The target is a GrpB family protein from an FCB group bacterium. The site covers its C-terminal helix and tail, plus a neighboring patch where two helices meet.

Target sequence: MPLVQTKIIPTDTESGISLNNLKKEELGKLFPIIIKDYSDTWPDLYASEAKLLTDSFSHTEIVRIDHIGSTAIPGLKSKPTIDILLQITEQIDISKLKDIFTTLGYLINDHPENPAPHLTYVKGYTSQGFKGQAYHVHIRYGGDWDEIRFRDYLIRHEEIAKEYETLKLELAEKYPNDREAYTASKTEWIERINTLTRKQCNGAQRILDTLPV

Starting minibinder, 92 residues: GEEEKKKEEQRELRFYHKDLLKELFDRMRKYAKQKGAEKLFESLEDGMRAELNRTLEEGLAQGKPTDEVEADILRVMRELVDSFKRQVKALQ

Backbone model:
């Protein structure tokens, strides 16, 4: 599954006009692809939001929470969206999620194609465009998620991270108002890295585990 | 196209290989230190690195698919680790 790839059509009733009613072209103009220099504030923004999220749950309901996506990779130019992977236990009441995320100012963005429980929450999207810091919270049950390995791999390999940055800059120039095309065009590259990191976790790790850390 | 995708896969395998060797030899060095076998490790390290590097470069030069080259590297890696451990045990 592609990292941070979303076919997101957030719902928002702030202006009395639902984002679901807008055509793809209109959404693309409201939420253009803008690549920014890496900001040292991004880790702090993640940490603050992660605290709000974890404080809203009992510690037994959360498996782990991670900063993921391009803003989690130091020095990498990217869209300034803070992507958060929130792993929850299977025993949690999903209706509780809606109440919590609504209270924190999030809009639901369901996609049945995403892993169970098929939930993504977004903040910073309005009928008049971006407002404040944009966050995407990806809800997952506990597991071995590609997004974490992808982040860690690019942190370890600055040259590869710069190649990803170059690709994103090229795609942002080509598709400045087409979020779907931008995301889809990264998929093959992301999946190549994910395939590589999955293999590293399986074969080589068994041999390495016979040796001291 | 297809040729460009293949070149990208080969380059990514080279980066993976560099990472793997760093982690492998850091751990082997620690193992050798714990067993008092640092001199043995130092005498073998360059040869082991050369064999793993040769496995990569010869596989790519022969046009092997990258997943086959990876499998070959893992097989050689396992053989080298097992052989090294046997030599360390023989010093005990």
């Amino acid at each position: 599954m592609p990292l941070v790839q979303t076919k997101i059509i957030p719902t928002d009733t702030e202006s009395g006009i639902s984002l679901n009613n807008l055509k793809k072209e209109e959404l693309g103009k409201l939420f253009p692809i803008i690549i920014k220099d890496y900001s040292d504030t991004w880790p702090d923004l993640y940490a603050s939001e992660a605290k709000l999220l974890t404080d809203s749950f009992s510690h037994t309901e959360i498996v782990r929470i991670d900063h993921i996506g391009s803003t989690a990779i130091p020095g990498l130019k990217s869209k300034p969206t803070i992507d958060i992977l929130l792993q929850i236990t299977e025993q949690i009441d999903i209706s509780k999620l809606k109440d919590i995320f609504t209270t924190l100012g999030y809009l639901i963005n369901d996609h049945p194609e995403n892993p169970a429980p098929h939930l993504t929450y977004v903040k910073g999207y309005t009928s008049q465009g971006f407002k404040g810091q944009a966050y995407h919270v990806h809800i997952r049950y506990g597991g071995d998620w590609d997004e974490i390995r992808f982040r860690d791999y690019l942190i370890r390999h600055e040259e590869i991270a710069k190649e990803y940055e170059t690709l994103k800059l090229e795609l942002a120039e080509k598709y400045p108002n087409d979020r779907e095309a931008y995301t889809a065009s990264k998929t093959e590259w992301i999946e190549r890295i994910n395939t590589l990191t999955r293999k590293q976790c399986n074969g080589a790790q068994r041999i390495l585990d016979t040796l001291p850390v | 196209g297809e040729e460009e995708k293949k070149k990208e896969e080969q380059r990514e395998l080279r980066f993976y290989h560099k990472d793997l060797l760093k982690e492998l030899f850091d751990r082997m060095r620690k193992y050798a230190k714990q067993k008092g076998a640092e001199k043995l490790f130092e005498s073998l390290e360059d040869g082991m690195r050369a064999e793993l590097n040769r496995t990569l470069e010869e596989g790519l030069a022969q046009g092997k698919p990258t997943d086959e080259v990876e499998a070959d590297i893992l097989r050689v890696m396992r053989e080298l680790v097992d052989s090294f451990k046997r030599q360390v045990k023989a010093l005990q």

Every structure and outcome here is computed, and nothing has been measured. Residues numbered above 150 belong to the target, the rest to the binder. Initially, binder helix 1 runs from R192 and I160 toward the tail at P212, while helix 3 lies against I207.

The first variant combines E8I and D67S. E8 rests against R192, and D67 has no stable target contact. Compared with the starting design, predicted affinity is essentially unchanged, so the start remains the working design. I8 only grazes R192 and S67 stays unengaged, suggesting that neither original side chain is essential here.

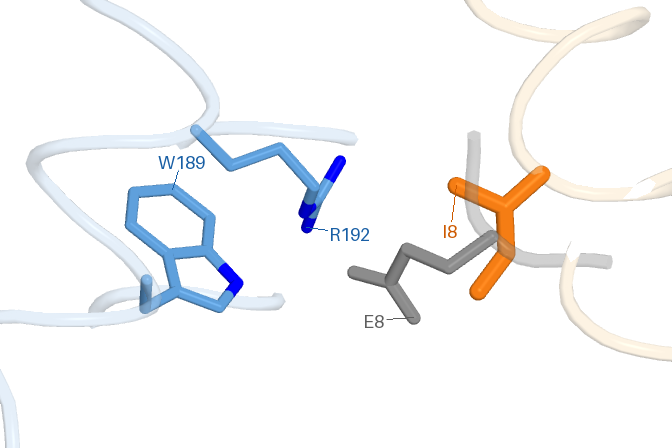
E8I beside W189 and R192, with the old side chain gray, the new one orange and target residues blue. Each close-up shows one of several predicted models, with close polar atoms joined by dashes; the discussion ignores those that don't recur across predictions.

F15L replaces a helix 1 ring lying against E159 and I160. For this variant, the interface is predicted to bind far better, and it becomes the working design. L15 sits on H157 and I160, and D19 now reaches R156. The smaller, branched side chain probably fits this patch more comfortably.

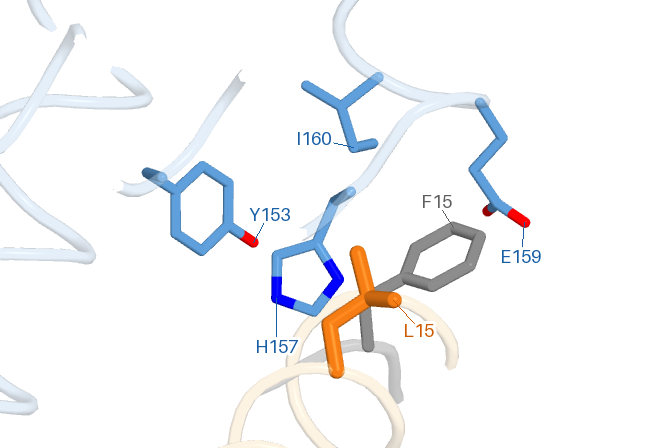
F15L among target Y153, H157, E159 and I160.

Next come L15H and K30V, changing that leucine and a lysine touching V213. Predicted affinity stands far below that of the working design. H15 keeps both neighbors and hydrogen-bonds to H157, while V30 touches P212 and V213. These contacts don't explain the drop, though partly burying a polar ring could be costly.

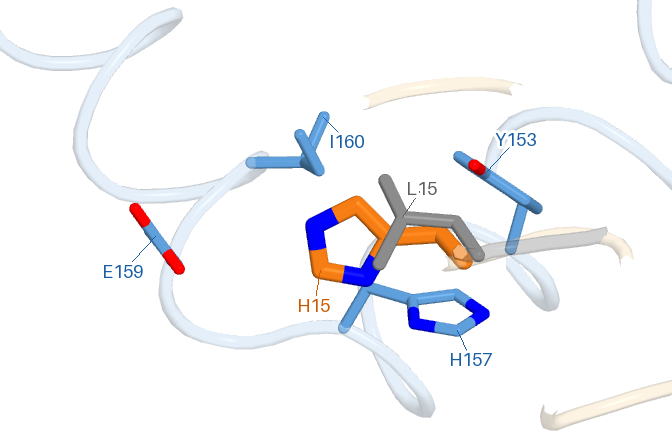
L15H with target Y153, H157, E159 and I160.

Q34V and V81H alter a glutamine against V213 and a helix 3 valine against I207 and L211. The short version: binding is expected to worsen. V34 loses contact, H81 trades I207 for T210, and E23 and L24 leave L208. Weaker hydrophobic packing may be responsible.

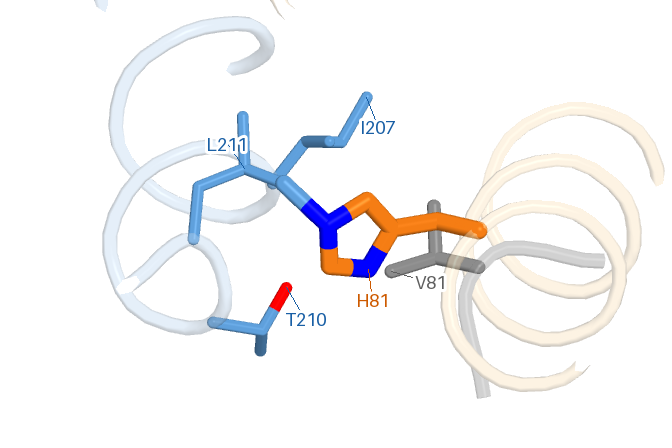
V81H near target I207, T210 and L211.

E8F and L15F put rings in place of the glutamate now salt-bridged to R192 and the leucine on H157 and I160. The pair renders the binder far less potent in the prediction. No reliable binding mode emerges, leaving no contacts to interpret, although L15F does undo the earlier favorable replacement.

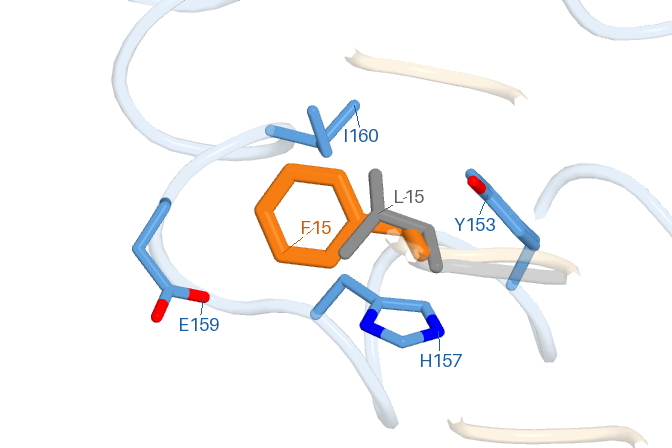
L15F beside target Y153, H157, E159 and I160.

L15K alone puts a charge where leucine meets H157 and I160. Swapping it in is predicted to leave a far weaker binder. K15 finds no lasting partner, and the salt bridges from E8 and E12 to R192 and from R11 to E163 disappear. A well-fitting nonpolar residue here seems to hold this end of helix 1 in place.

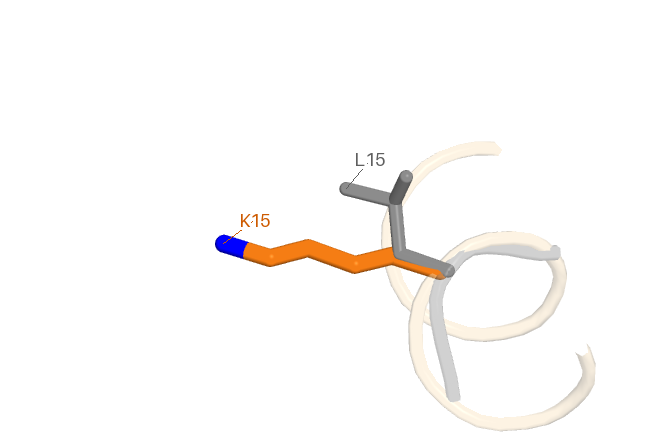
L15K, with the old binder laid onto the new pose.

L24M and Q34V change the residues touching L208 and V213, respectively. Compared with the working design, this binder shows about the same computed affinity, and neither replacement is kept. M24 still covers L208, while V34 again loses contact. That hints that V81H was the more damaging partner earlier, without isolating it.

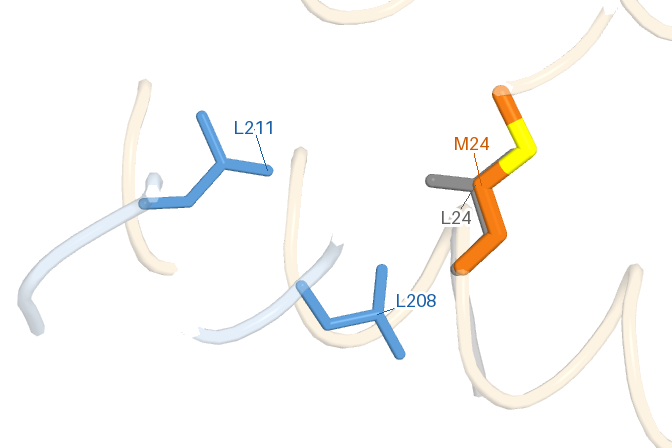
L24M next to target L208 and L211.

Y16L and Y31N replace two helix 1 tyrosines, the first against Q200 and the second against L211 and P212. For this variant, the modelled interface binds worse. L16 retains Q200, but N31 reaches only L211, and R27 loses its hydrogen bond to the L208 backbone. Losing either ring's surface could matter.

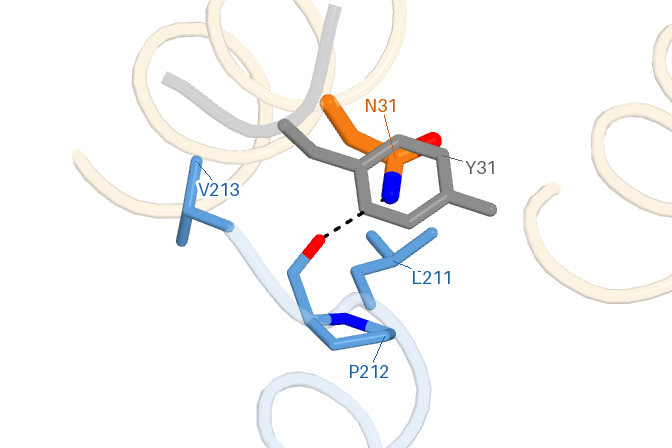
Y31N by target L211, P212 and V213.

Q10E adds a negative charge at a helix 1 position with no lasting target contact. Predicted affinity stands about level with the working design, which stays as it is. E10 is equally unengaged, presumably why so little changes.

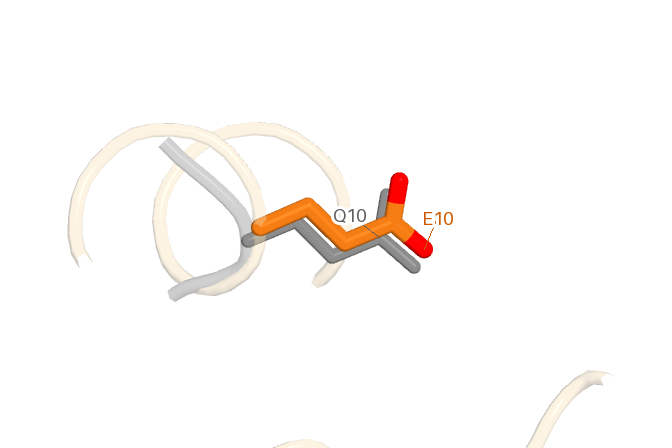
Q10E on the binder.

Y16F removes the hydroxyl from the ring against Q200, and E70L replaces a helix 3 glutamate salt-bridged to K199. In short, the prediction is better binding, and both are carried forward. The binder shifts, with F16 spreading over Q200, G203, A204 and I207, L20 reaching A204, and L70 making no stable contact. Glycine and alanine leave a shallow surface that plausibly suits a nonpolar ring, but either replacement could drive the gain.

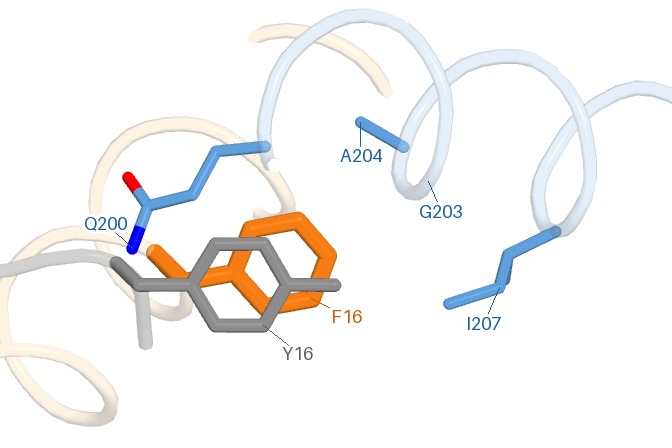
Y16F against target Q200, G203, A204 and I207.

L15F and F16Y restore the original residues where leucine meets H157 and I160 and phenylalanine spans Q200 to I207. Together they render the binder far less potent by prediction, with no trustworthy placement on the target. This agrees with the earlier results at both positions but cannot apportion the loss.

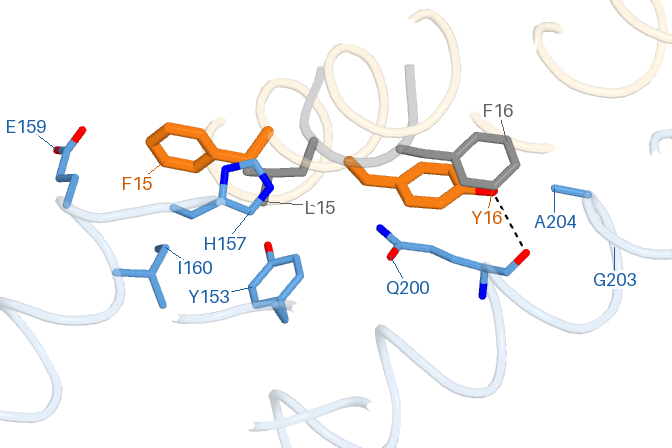
L15F and F16Y with target residues including H157, I160, Q200 and A204.

On helix 3, L74E replaces a leucine against I207, and R78M an arginine that hydrogen-bonds to T210 and touches L211. Swapping these in is expected to leave a far weaker binder. The pose shifts: E74 meets G203, M78 meets I207, and F16 leaves G203 and A204. A carboxylate on nonpolar surface and the lost hydrogen bond are both plausible costs.

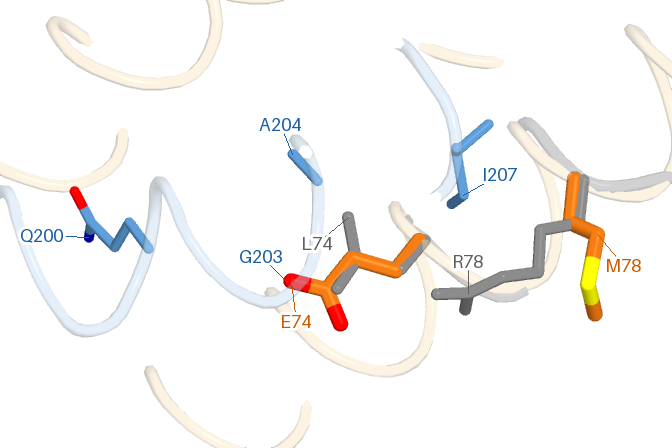
L74E and R78M near target Q200, G203, A204 and I207, with the old binder laid onto the new pose.

M28L and D82M change residues near the tail, where M28 touches V213 and D82 just brushes P212. Relative to the working design, this binder shows a predicted loss of affinity. Both new side chains keep those contacts, and R78 even gains a hydrogen bond to the T210 backbone, so the contacts offer no explanation.

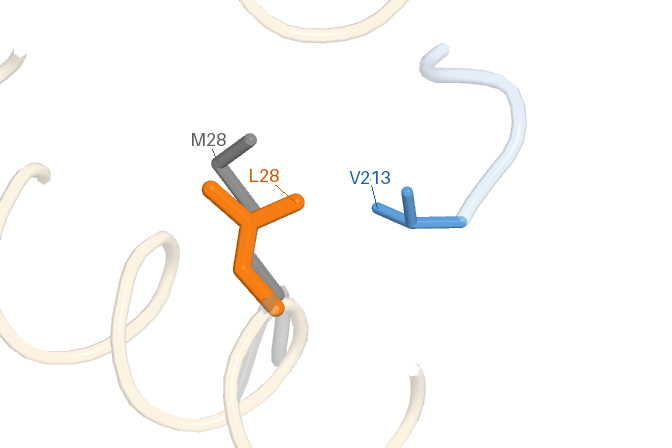
M28L beside target V213.

L15M changes the leucine on H157 and I160. It comes with R27Y, replacing an arginine that touches L208 and V213, hydrogen-bonds to the L208 backbone and pairs with D209. For this variant, predicted binding is far worse, and the binder's placement is uncertain. Tyrosine cannot supply the salt bridge, and methionine is more flexible than leucine, so either might contribute.

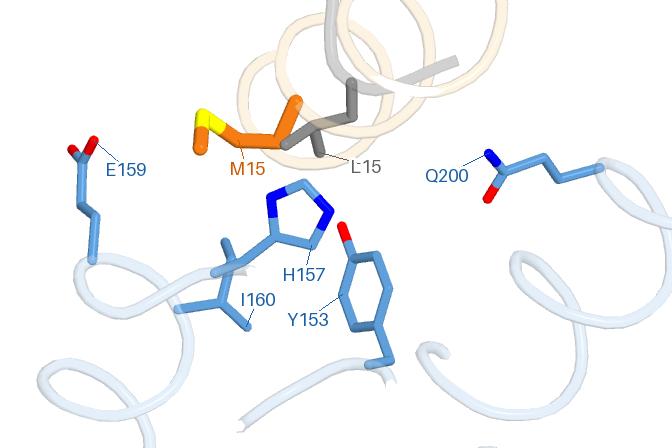
L15M among target Y153, H157, E159, I160 and Q200.

I73T and L74V change helix 3 neighbors, of which only L74 contacts the target, at I207. Computed affinity stands above that of the working design, and both are kept. T73 stays unengaged and V74 retains I207, while L70 gains I207, M77 gains L211 and D19 regains R156. Smaller side chains may let the helix settle closer, though their effects cannot be separated.

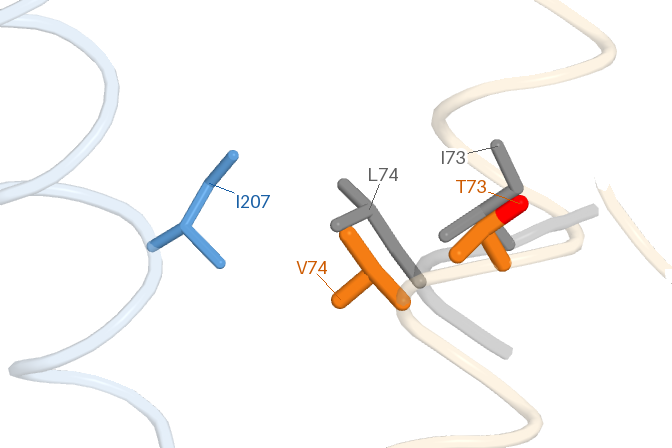
L74V and I73T near target I207.

D19S replaces an aspartate that salt-bridges R156 and hydrogen-bonds to H157, while E23M replaces a glutamate against L208. The short version: worse predicted binding. S19 hydrogen-bonds to H157 and Q200, and M23 spreads across C201, A204, Q205 and L208. The added packing apparently fails to offset losing the salt bridge and E12's contacts with L196 and Q200.

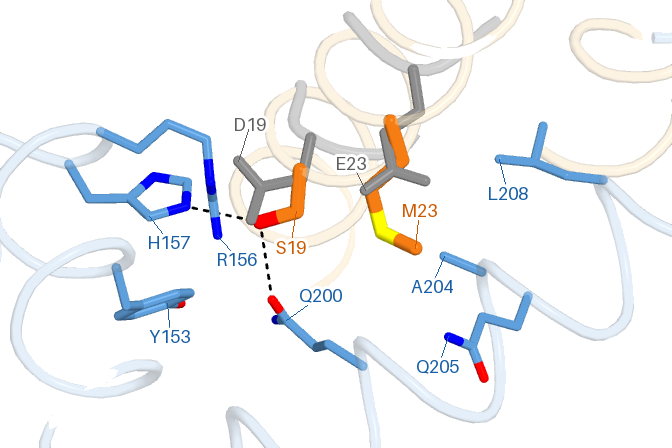
D19S and E23M with target residues including R156, H157, Q200 and L208.

K85F replaces a helix 3 lysine that lies against P212 and hydrogen-bonds to its backbone. It renders the modelled binder far less potent. F85 contacts T210 and L211 in a shifted pose, while distant R11 loses E159 and F16 loses G203. The ring cannot donate that hydrogen bond, and accommodating it may pull the interface out of register.

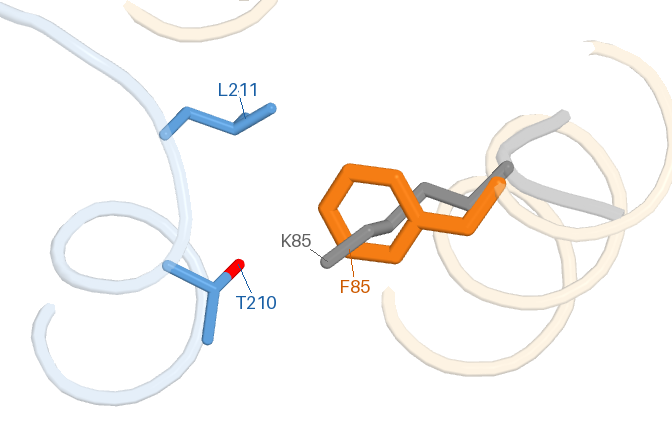
K85F by target T210 and L211, with the old binder laid onto the new pose.

The best design overall carries F15L, Y16F, E70L, I73T and L74V. It has a confidently modelled interface and is predicted to bind far better than the start.

Final sequence: GEEEKKKEEQRELRLFHKDLLKELFDRMRKYAKQKGAEKLFESLEDGMRAELNRTLEEGLAQGKPTDEVLADTVRVMRELVDSFKRQVKALQ

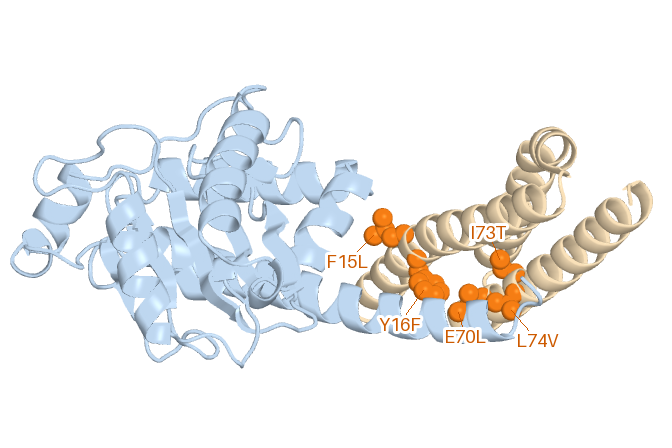
The final complex, with the target pale blue, the binder pale orange and side chains that differ from the start as orange spheres.

For this target, the predictions favor a closely fitted nonpolar center with polar contacts around it. Leucine at binder position 15, against H157 and I160, has the clearest support. F16, L20 and L24 cover the target helix around A204 and L208, while L70, V74 and M77 meet I207 and L211. The case for F16, L70, T73 and V74 rests on paired replacements.

Around that center, the predictions favor keeping K85 for the P212 backbone and, less directly, D19 for R156 and H157, R27 for the L208 backbone, and R78 for T210. They disfavor lysine or phenylalanine at 15 and phenylalanine at 85. Paired variants also caution against histidine at 15 or 81, a negative charge at 74, and trading those polar contacts for more hydrophobic surface.